Client: The target is a YwqK family toxin-antitoxin system antitoxin from Bacillaceae, possibly one domain of it: MEKNIFDKDYVVSKGTDFVEELWFSTHGDIVLDKPEEEGGKPFTGLVYELYNNGNLNYYANYVNGFIEGELIEFYKSGKLKAIKTLIHGQSNGQERRWHENGKKVLREIINLV

The starting nanobody, numbered sequentially, is: QVQLVETGGGLVQAGGSLRLSCAASGRISRIYYMAWFRQAPGTEREFVALIDSKGSTIYADSVKGRFVISRDNDKNMAYLQMNSLKSEDTAIYYCGAGQFWNDDGAVYDSDIAYWGQGTQVTVSS

Here is the predicted structure of the unmutated complex.
């Protein structure tokens, strides 16, 4: 199944900017549509952030305050960095990564601790 | 946008201690963990220590037992207490913030979304 990766214009037009519109719960577990003390509720929808230069940092779908499904990450240059699959906000070991030059990373662990 | 600023670097004699601080400011984006890396001349930047949003820590083997990372979530601060310093600890120390955790437990340099400017630590014999 081929991966369909959205471009910035689509993501910004359909998604919610995390930095501008969303909050973490008090303990940092759940993403809310308002501050928790103001009655924020778990958010569902497409979420993104932009780097300082305006390029797309990442996007992912949230369901009830957690990332569910694919997280797509980009380098500051705009090049694809990673595609990760998350279940309830946690990776399940299915990820693909690329060097900034576009070559695929073959599961190298460079500073495992 | 998150901005990271390191303080507390300097010159210290071997066997001594230093405490580095990293302040995160700005409208906080998604940050899952804060970490310290270091880079000595002629080497690649290497992982030192990490603390996640729940207080769990990971240390590089070379610093385990000597360095202690801590975090103050209310102040958006991370600290690195460096004890029993050795000449081999001489490096520029960088604070970094990661937005997502890899499930293999690895911390890749490329996973750091925001870097500080670095602070020099020099350990003299």
């Amino acid at each position: 199944m081929e991966k369909n990766i959205f471009d910035k214009d689509y993501v910004v037009s359909k998604g919610t900017d995390f930095v501008e519109e969303l909050w973490f719960s008090t303990h940092g577990d759940i993403v809310l549509d308002k501050p928790e003390e103001e009655g924020g509720k778990p958010f569902t929808g497409l979420v993104y952030e932009l780097y300082n230069n305006g390029n797309l940092n990442y996007y992912a779908n949230y369901v009830n305050g957690f990332i569910e499904g694919e997280l797509i990450e980009f380098y500051k240059s705009g090049k694809l960095k990673a595609i990760k699959t998350l279940i309830h906000g946690q990776s399940n070991g299915q990820e693909r990564r690329w060097h900034e030059n576009g070559k695929k990373v073959l599961r190298e662990i460079i500073n495992l601790v | 946008q998150v901005q990271l600023v390191e303080t507390g670097g300097g010159l210290v004699q071997a066997g001594g201690s230093l405490r580095l601080s990293c302040a995160a400011s700005g409208r906080i984006s998604r940050i899952y963990y804060m970490a310290w890396f270091r880079q000595a001349p002629g080497t690649e930047r290497e992982f030192v220590a990490l603390i996640d949003s729940k207080g769990s820590t990971i240390y590089a083997d070379s610093v385990k037992g000597r360095f202690v990372i801590s975090r103050d979530n209310d102040k958006n601060m991370a600290y690195l207490q460096m004890n029993s310093l050795k000449s081999e600890d001489t490096a520029i120390y960088y604070c970094g913030a990661g937005q997502f955790w890899n499930d293999d437990g690895a911390v890749y340099d490329s996973d750091i979304a925001y870097w500080g400017q670095g602070t020099q630590v020099t350990v003299s014999s």

Consultant: Every structure and binding effect here is a prediction, presumably a sensible estimate, but never a measurement.

Client: What does I28H do in the binder's CDR1, where I28 has no steady contact?

Consultant: It outperforms the start by a wide margin in silico and becomes the incumbent. The pose shifts, and H28 hydrogen-bonds to the target backbone at F18 and L22 while packing against F18, V19 and F24. A ring that also hydrogen-bonds probably suits this mix of greasy side chains and exposed backbone.

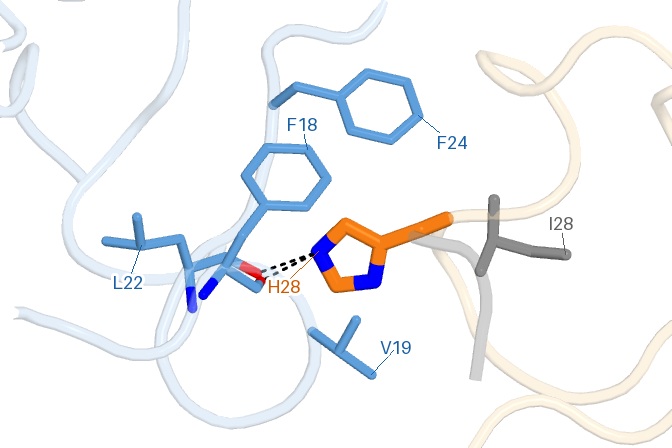
I28H beside target F18, V19, L22 and F24, with the old side chain gray, the new one orange and target residues blue. Throughout, dashed lines are the polar contacts of just the one model drawn; the text counts only contacts that most of the models share.

Client: What about R27W with H28L? Both old residues bond to the target's backbone, R27 at V19, E20 and L22.

Consultant: The variant badly underperforms in silico, with no reliable pose. Losing those side-chain hydrogen bonds may unmoor CDR1, though the blame cannot be divided.

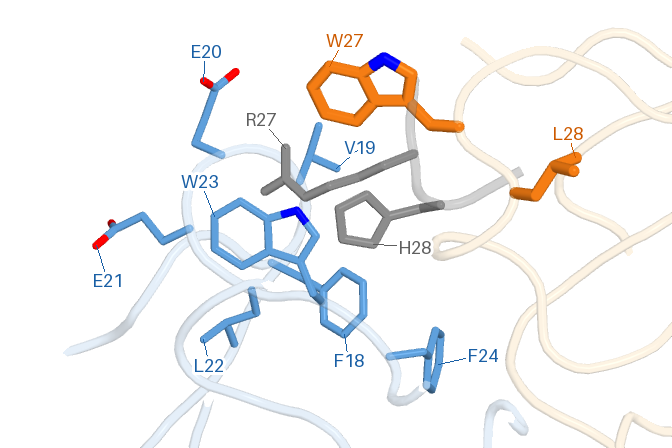
R27W and H28L with target F18 through F24.

Client: And D104Q in CDR3? D104 only grazes target R107.

Consultant: It underperforms in silico. Q104 brushes target I110, and binder H28 trades target F24 for W23. These small changes leave the drop unexplained.

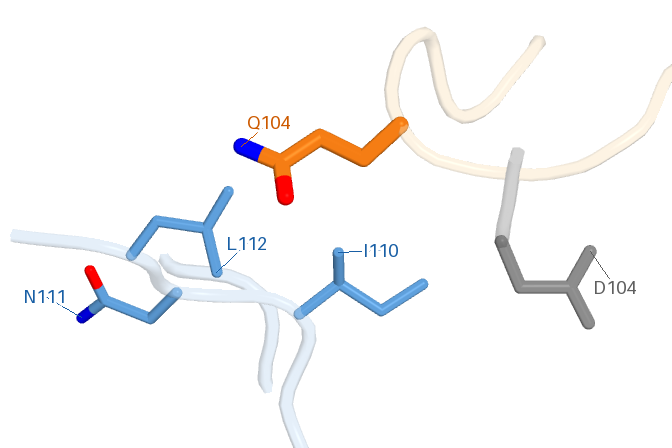
D104Q near target I110, N111 and L112, with the old binder laid onto the new pose.

Client: Suppose R30Y, I31N and D104P come together. R30 touches target F24 and the S25 backbone, I31 rests on F18 and F24, and D104 skims R107.

Consultant: In silico, this underperforms the incumbent. Y30 makes no lasting contact, N31 keeps only target F24, and P104 meets target V113. A looser CDR1 grip is one possible cause.

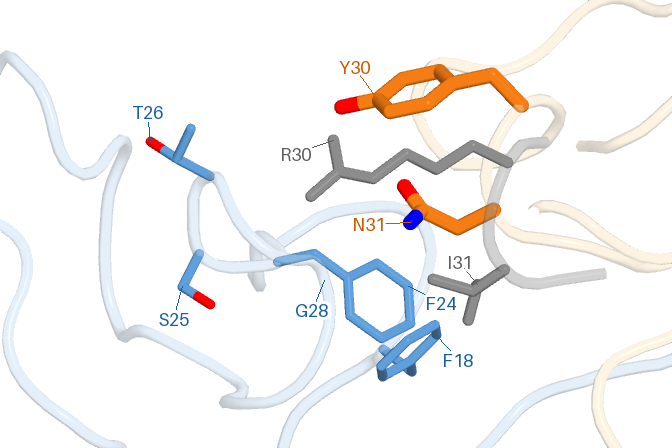
I31N and R30Y near target F18, F24 and S25.

Client: How about I31K with G98N? I31 lies against target F18 and F24, while G98 in CDR3 has no steady partner.

Consultant: The pair outperforms in silico and is carried forward. K31 still touches target F24 and adds a salt bridge to D29, while N98 hydrogen-bonds to target N57. Either polar link could help.

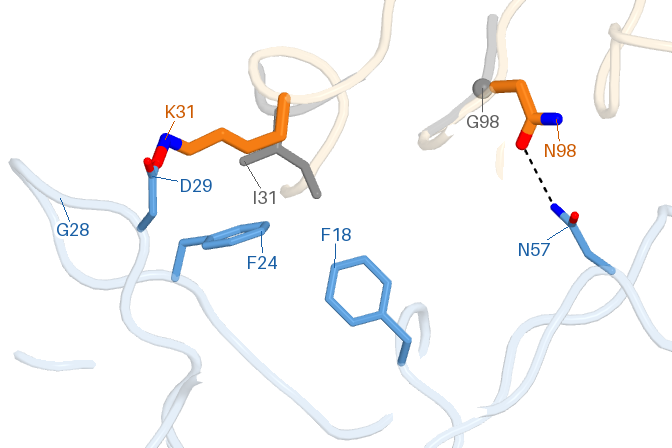
I31K and G98N with target F18, F24, D29 and N57.

Client: Take K31I with N102S. K31 holds target F24 and D29; N102, in CDR3, bonds to target K84 and leans on R97.

Consultant: This underperforms severely in silico, and no dependable pose emerges. Isoleucine was tolerated at 31 earlier, so the context may matter, but neither mutation is isolated.

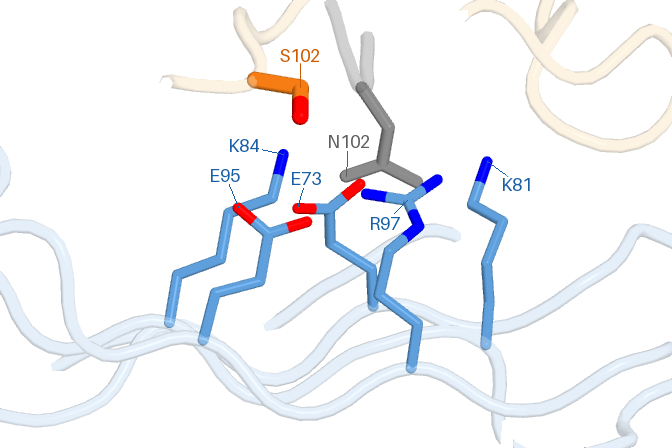
N102S near target K84, E95 and R97.

Client: What of R27H and A113V? R27 grips the target backbone at V19, E20 and L22 and rests on W23; A113, in CDR3, touches target Y51.

Consultant: They underperform in silico. H27 contacts target W23 but keeps the backbone bond only at L22, perhaps for lack of reach. V113 adds contact with target N57, whose bond to binder N98 disappears, possibly through crowding.

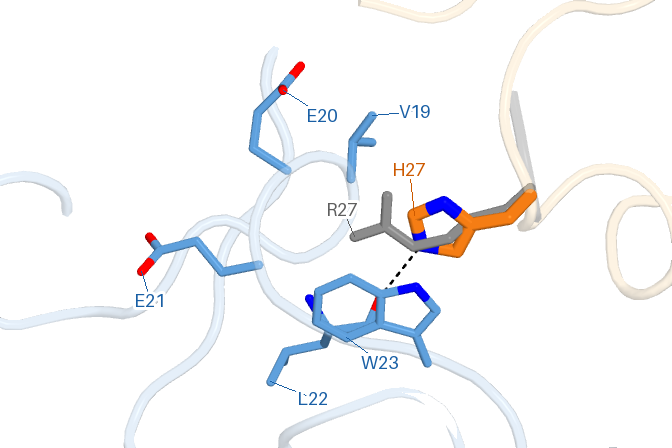
R27H beside target V19, E20, L22 and W23.

Client: And N102D with A113E, where the old residues meet target K84 and R97, and Y51, respectively?

Consultant: The variant underperforms heavily in silico and finds no convincing pose. Added negative charge may clash with nearby target glutamates, but that is conjecture.

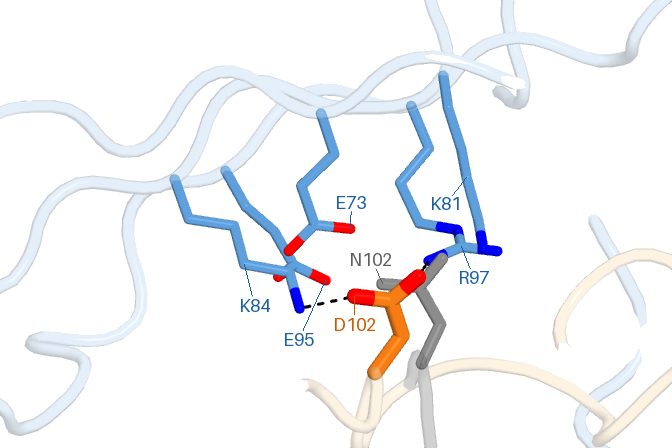
N102D among target E73, K84, E95 and R97.

Client: Consider Y32R in CDR1 with S110K and Y114F in CDR3. Both tyrosines bond to target E49, Y114 also meets L50 and N52, and S110 touches Y75.

Consultant: It ties in silico, so the incumbent stays. R32 forms a salt bridge with target E49, K110 keeps Y75, and F114 keeps only N52. New contacts may offset the lost hydrogen bonds.

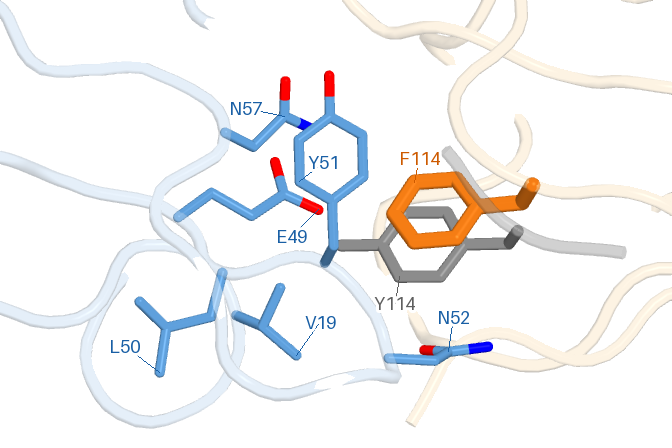
Y114F near target E49, L50 and N52.

Client: What happens with N102S and Y108R? N102 contacts target K84 and R97, while Y108, also in CDR3, has no stable partner here.

Consultant: This outperforms in silico and becomes the incumbent. S102 hydrogen-bonds to target E95 and still packs against R97. R108 sits near that same arginine, an unfavorable charge pairing, so the serine's bond is the more tempting explanation. Yet N102S also appeared in a variant that lost its pose, so it earns no sole credit.

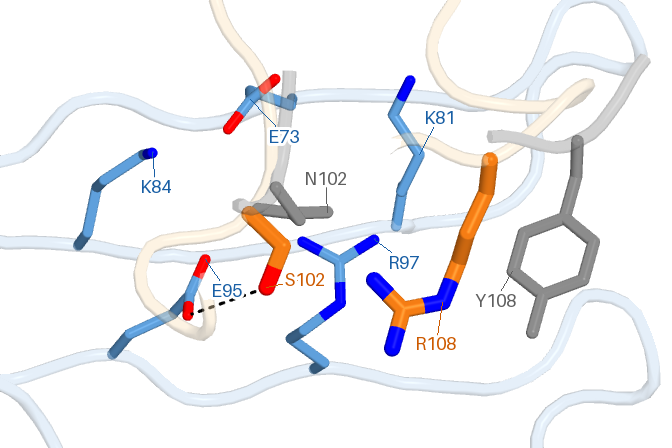
N102S and Y108R near target K84, E95 and R97.

Client: How do Y33F in CDR1 and S53R in CDR2 fare? Neither old residue engages the target steadily.

Consultant: They come out level in silico and are not kept. F33 stays out of contact, and R53 pairs with target D29. An extra salt bridge need not bring a predicted gain.

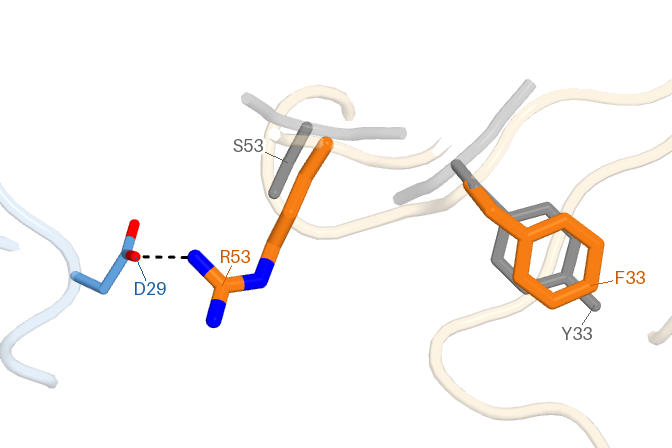
S53R and Y33F with target D29.

Client: And Y32T alone? Y32 packs against target E49 and hydrogen-bonds to it.

Consultant: It underperforms sharply in silico. T32 makes no steady contact, and the binder's N-terminus loses its bonds to target E20 and N52. Threonine is probably too short to reach E49, which tyrosine and arginine both manage.

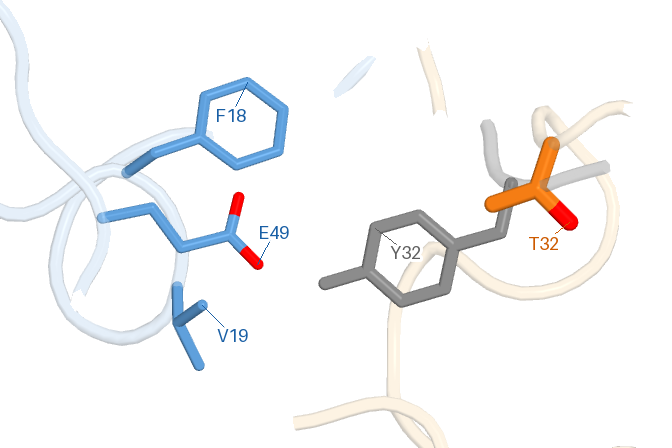
Y32T near target F18, V19 and E49.

Client: What about F100D? This CDR3 phenylalanine nestles against target Y58, I67 and L71.

Consultant: In silico it underperforms by a large margin. D100 leaves the patch, and binder W101 moves in, losing its backbone bond to target K84. A carboxylate likely suits this hydrophobic surface poorly.

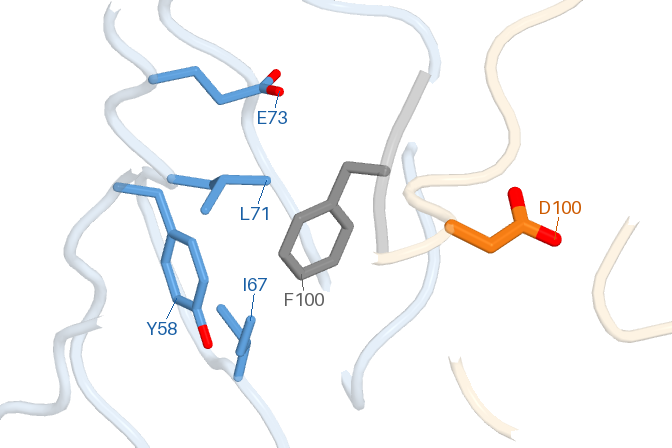
F100D with target Y58, I67 and L71.

Client: Suppose H28L joins R108T. H28 engages target F18, V19, L22 and F24, and R108 lies near target R97.

Consultant: The pair underperforms in silico. L28 touches only target F18, and T108 has no steady contact. Leucine's side chain cannot hydrogen-bond, which plausibly outweighs any relief from charge repulsion.

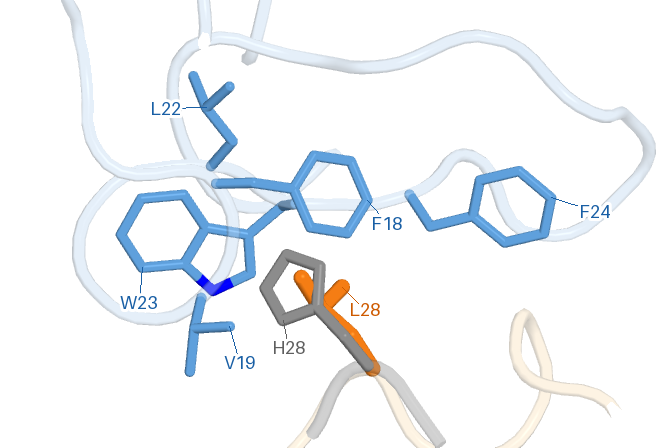
H28L beside target F18, V19, L22 and F24.

Client: What do S29F and Y33F in CDR1 do with A106V in CDR3? None of the old residues holds a target contact.

Consultant: Together they outperform in silico, giving a new incumbent. The replacements make no steady contacts either, so the interface does not explain the gain. An effect on loop shape is only a guess.

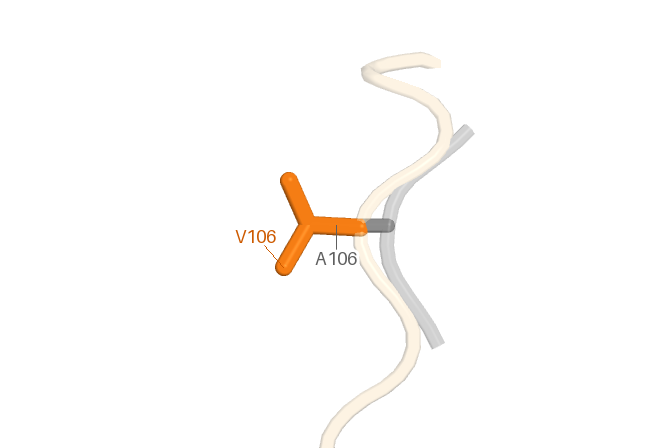
A106V, with no target residue close enough to draw.

Client: And D103K? In CDR3, D103 forms a salt bridge with target K84, bonds to S91 and, through its backbone, to E95.

Consultant: That underperforms in silico. K103 holds none of these contacts, probably because a positive charge is unwelcome beside target K84.

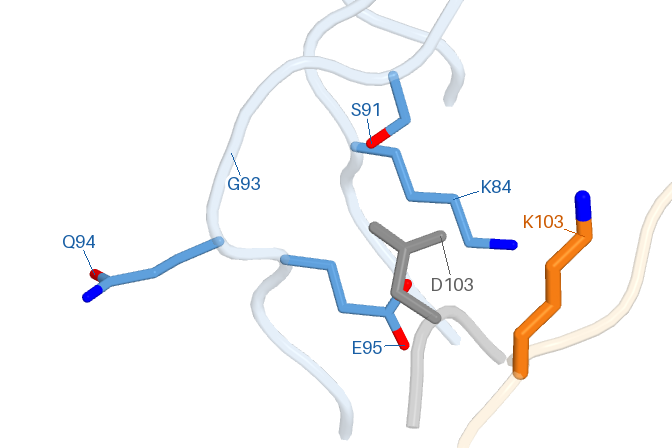
D103K near target K84, S91 and E95.

Client: How about F100L with D111P, both in CDR3? F100 covers target Y58, I67 and L71, while D111 just brushes K81.

Consultant: The variant underperforms drastically in silico, without a trustworthy pose. Losing the ring could be responsible, as could proline constraining the loop.

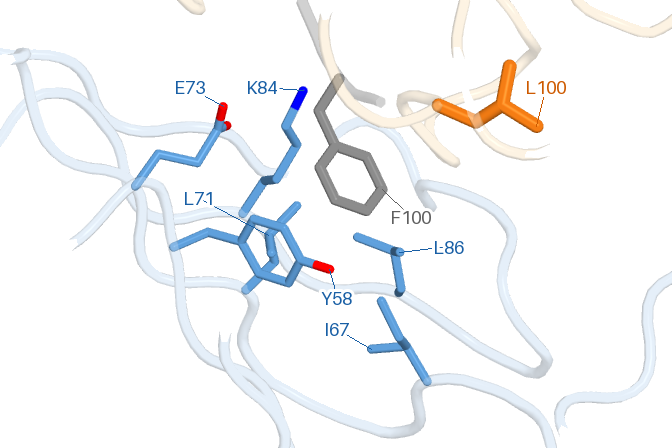
F100L near target Y58, I67 and L71, with the variant laid onto the earlier pose.

Client: What does F100I alone do on that same patch?

Consultant: It also underperforms greatly in silico. I100 touches target Y58, L71 and E73 but misses I67, and binder S102 loses its bond to target E95. Hydrophobicity alone seems insufficient; the patch apparently prefers a broad, flat ring.

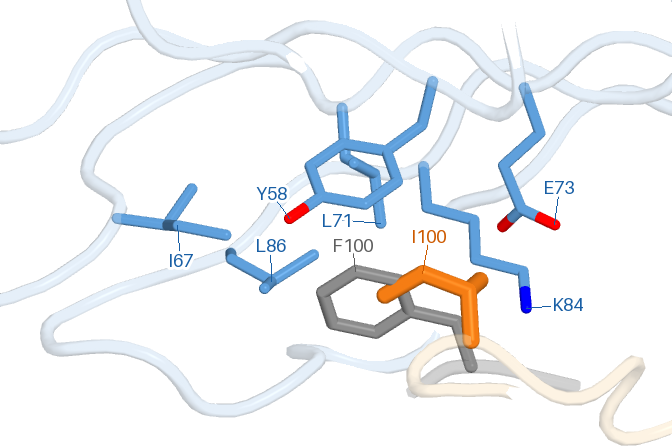
F100I with target Y58, I67, L71 and E73.

Client: And D103E with A113Y? D103 links to target K84, S91 and E95, and A113 rests on Y51.

Consultant: They fall far behind, underperforming in silico. E103 keeps target S91 and E95 but loses the K84 salt bridge. Y113 moves onto target N57 and Y58, and binder N98 loses its bond to N57. Either side chain may be too large.

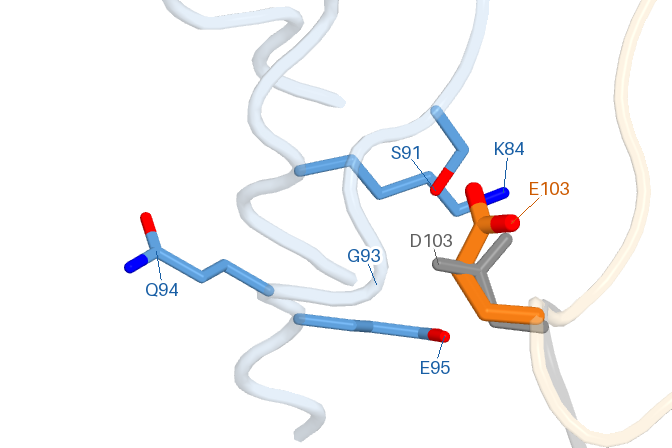
D103E near target K84, S91 and E95.

Client: Which design comes out best overall?

Consultant: The one carrying I28H, S29F, I31K, Y33F, G98N, N102S, A106V and Y108R. It far outperforms the start in silico, with a confidently predicted interface. Its sequence is: QVQLVETGGGLVQAGGSLRLSCAASGRHFRKYFMAWFRQAPGTEREFVALIDSKGSTIYADSVKGRFVISRDNDKNMAYLQMNSLKSEDTAIYYCGANQFWSDDGVVRDSDIAYWGQGTQVTVSS

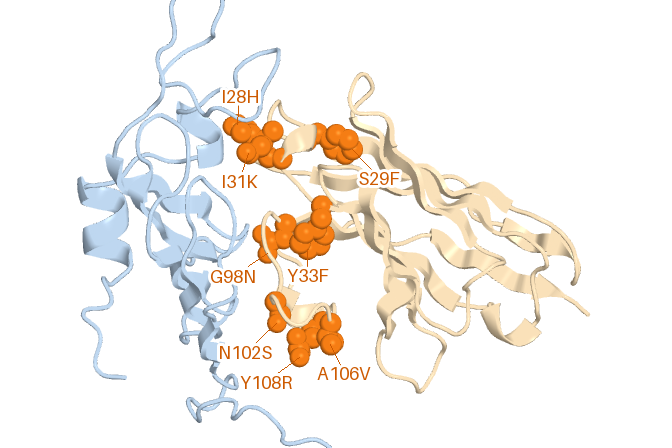
The final complex, target pale blue and binder pale orange, with side chains that differ from the start as orange spheres.

Client: So what does this target want from a binder?

Consultant: In CDR1, the predictions favor R27 and H28, which hydrogen-bond to the target backbone between F18 and L22, and a long polar side chain at 32 to reach target E49. In CDR3, they favor aromatic F100 on target Y58, I67 and L71, and short, acidic D103 beside target K84. Binder K31, N98 and S102 contact target D29, N57 and E95 respectively, though their benefit appears only in combinations, and Y114 also bonds to target E49.

The predictions disfavor purely hydrophobic side chains at binder position 28, a short one at 32, the tested replacements for F100 and a positive charge at 103. Less certainly, they argue against anything larger than alanine at 113.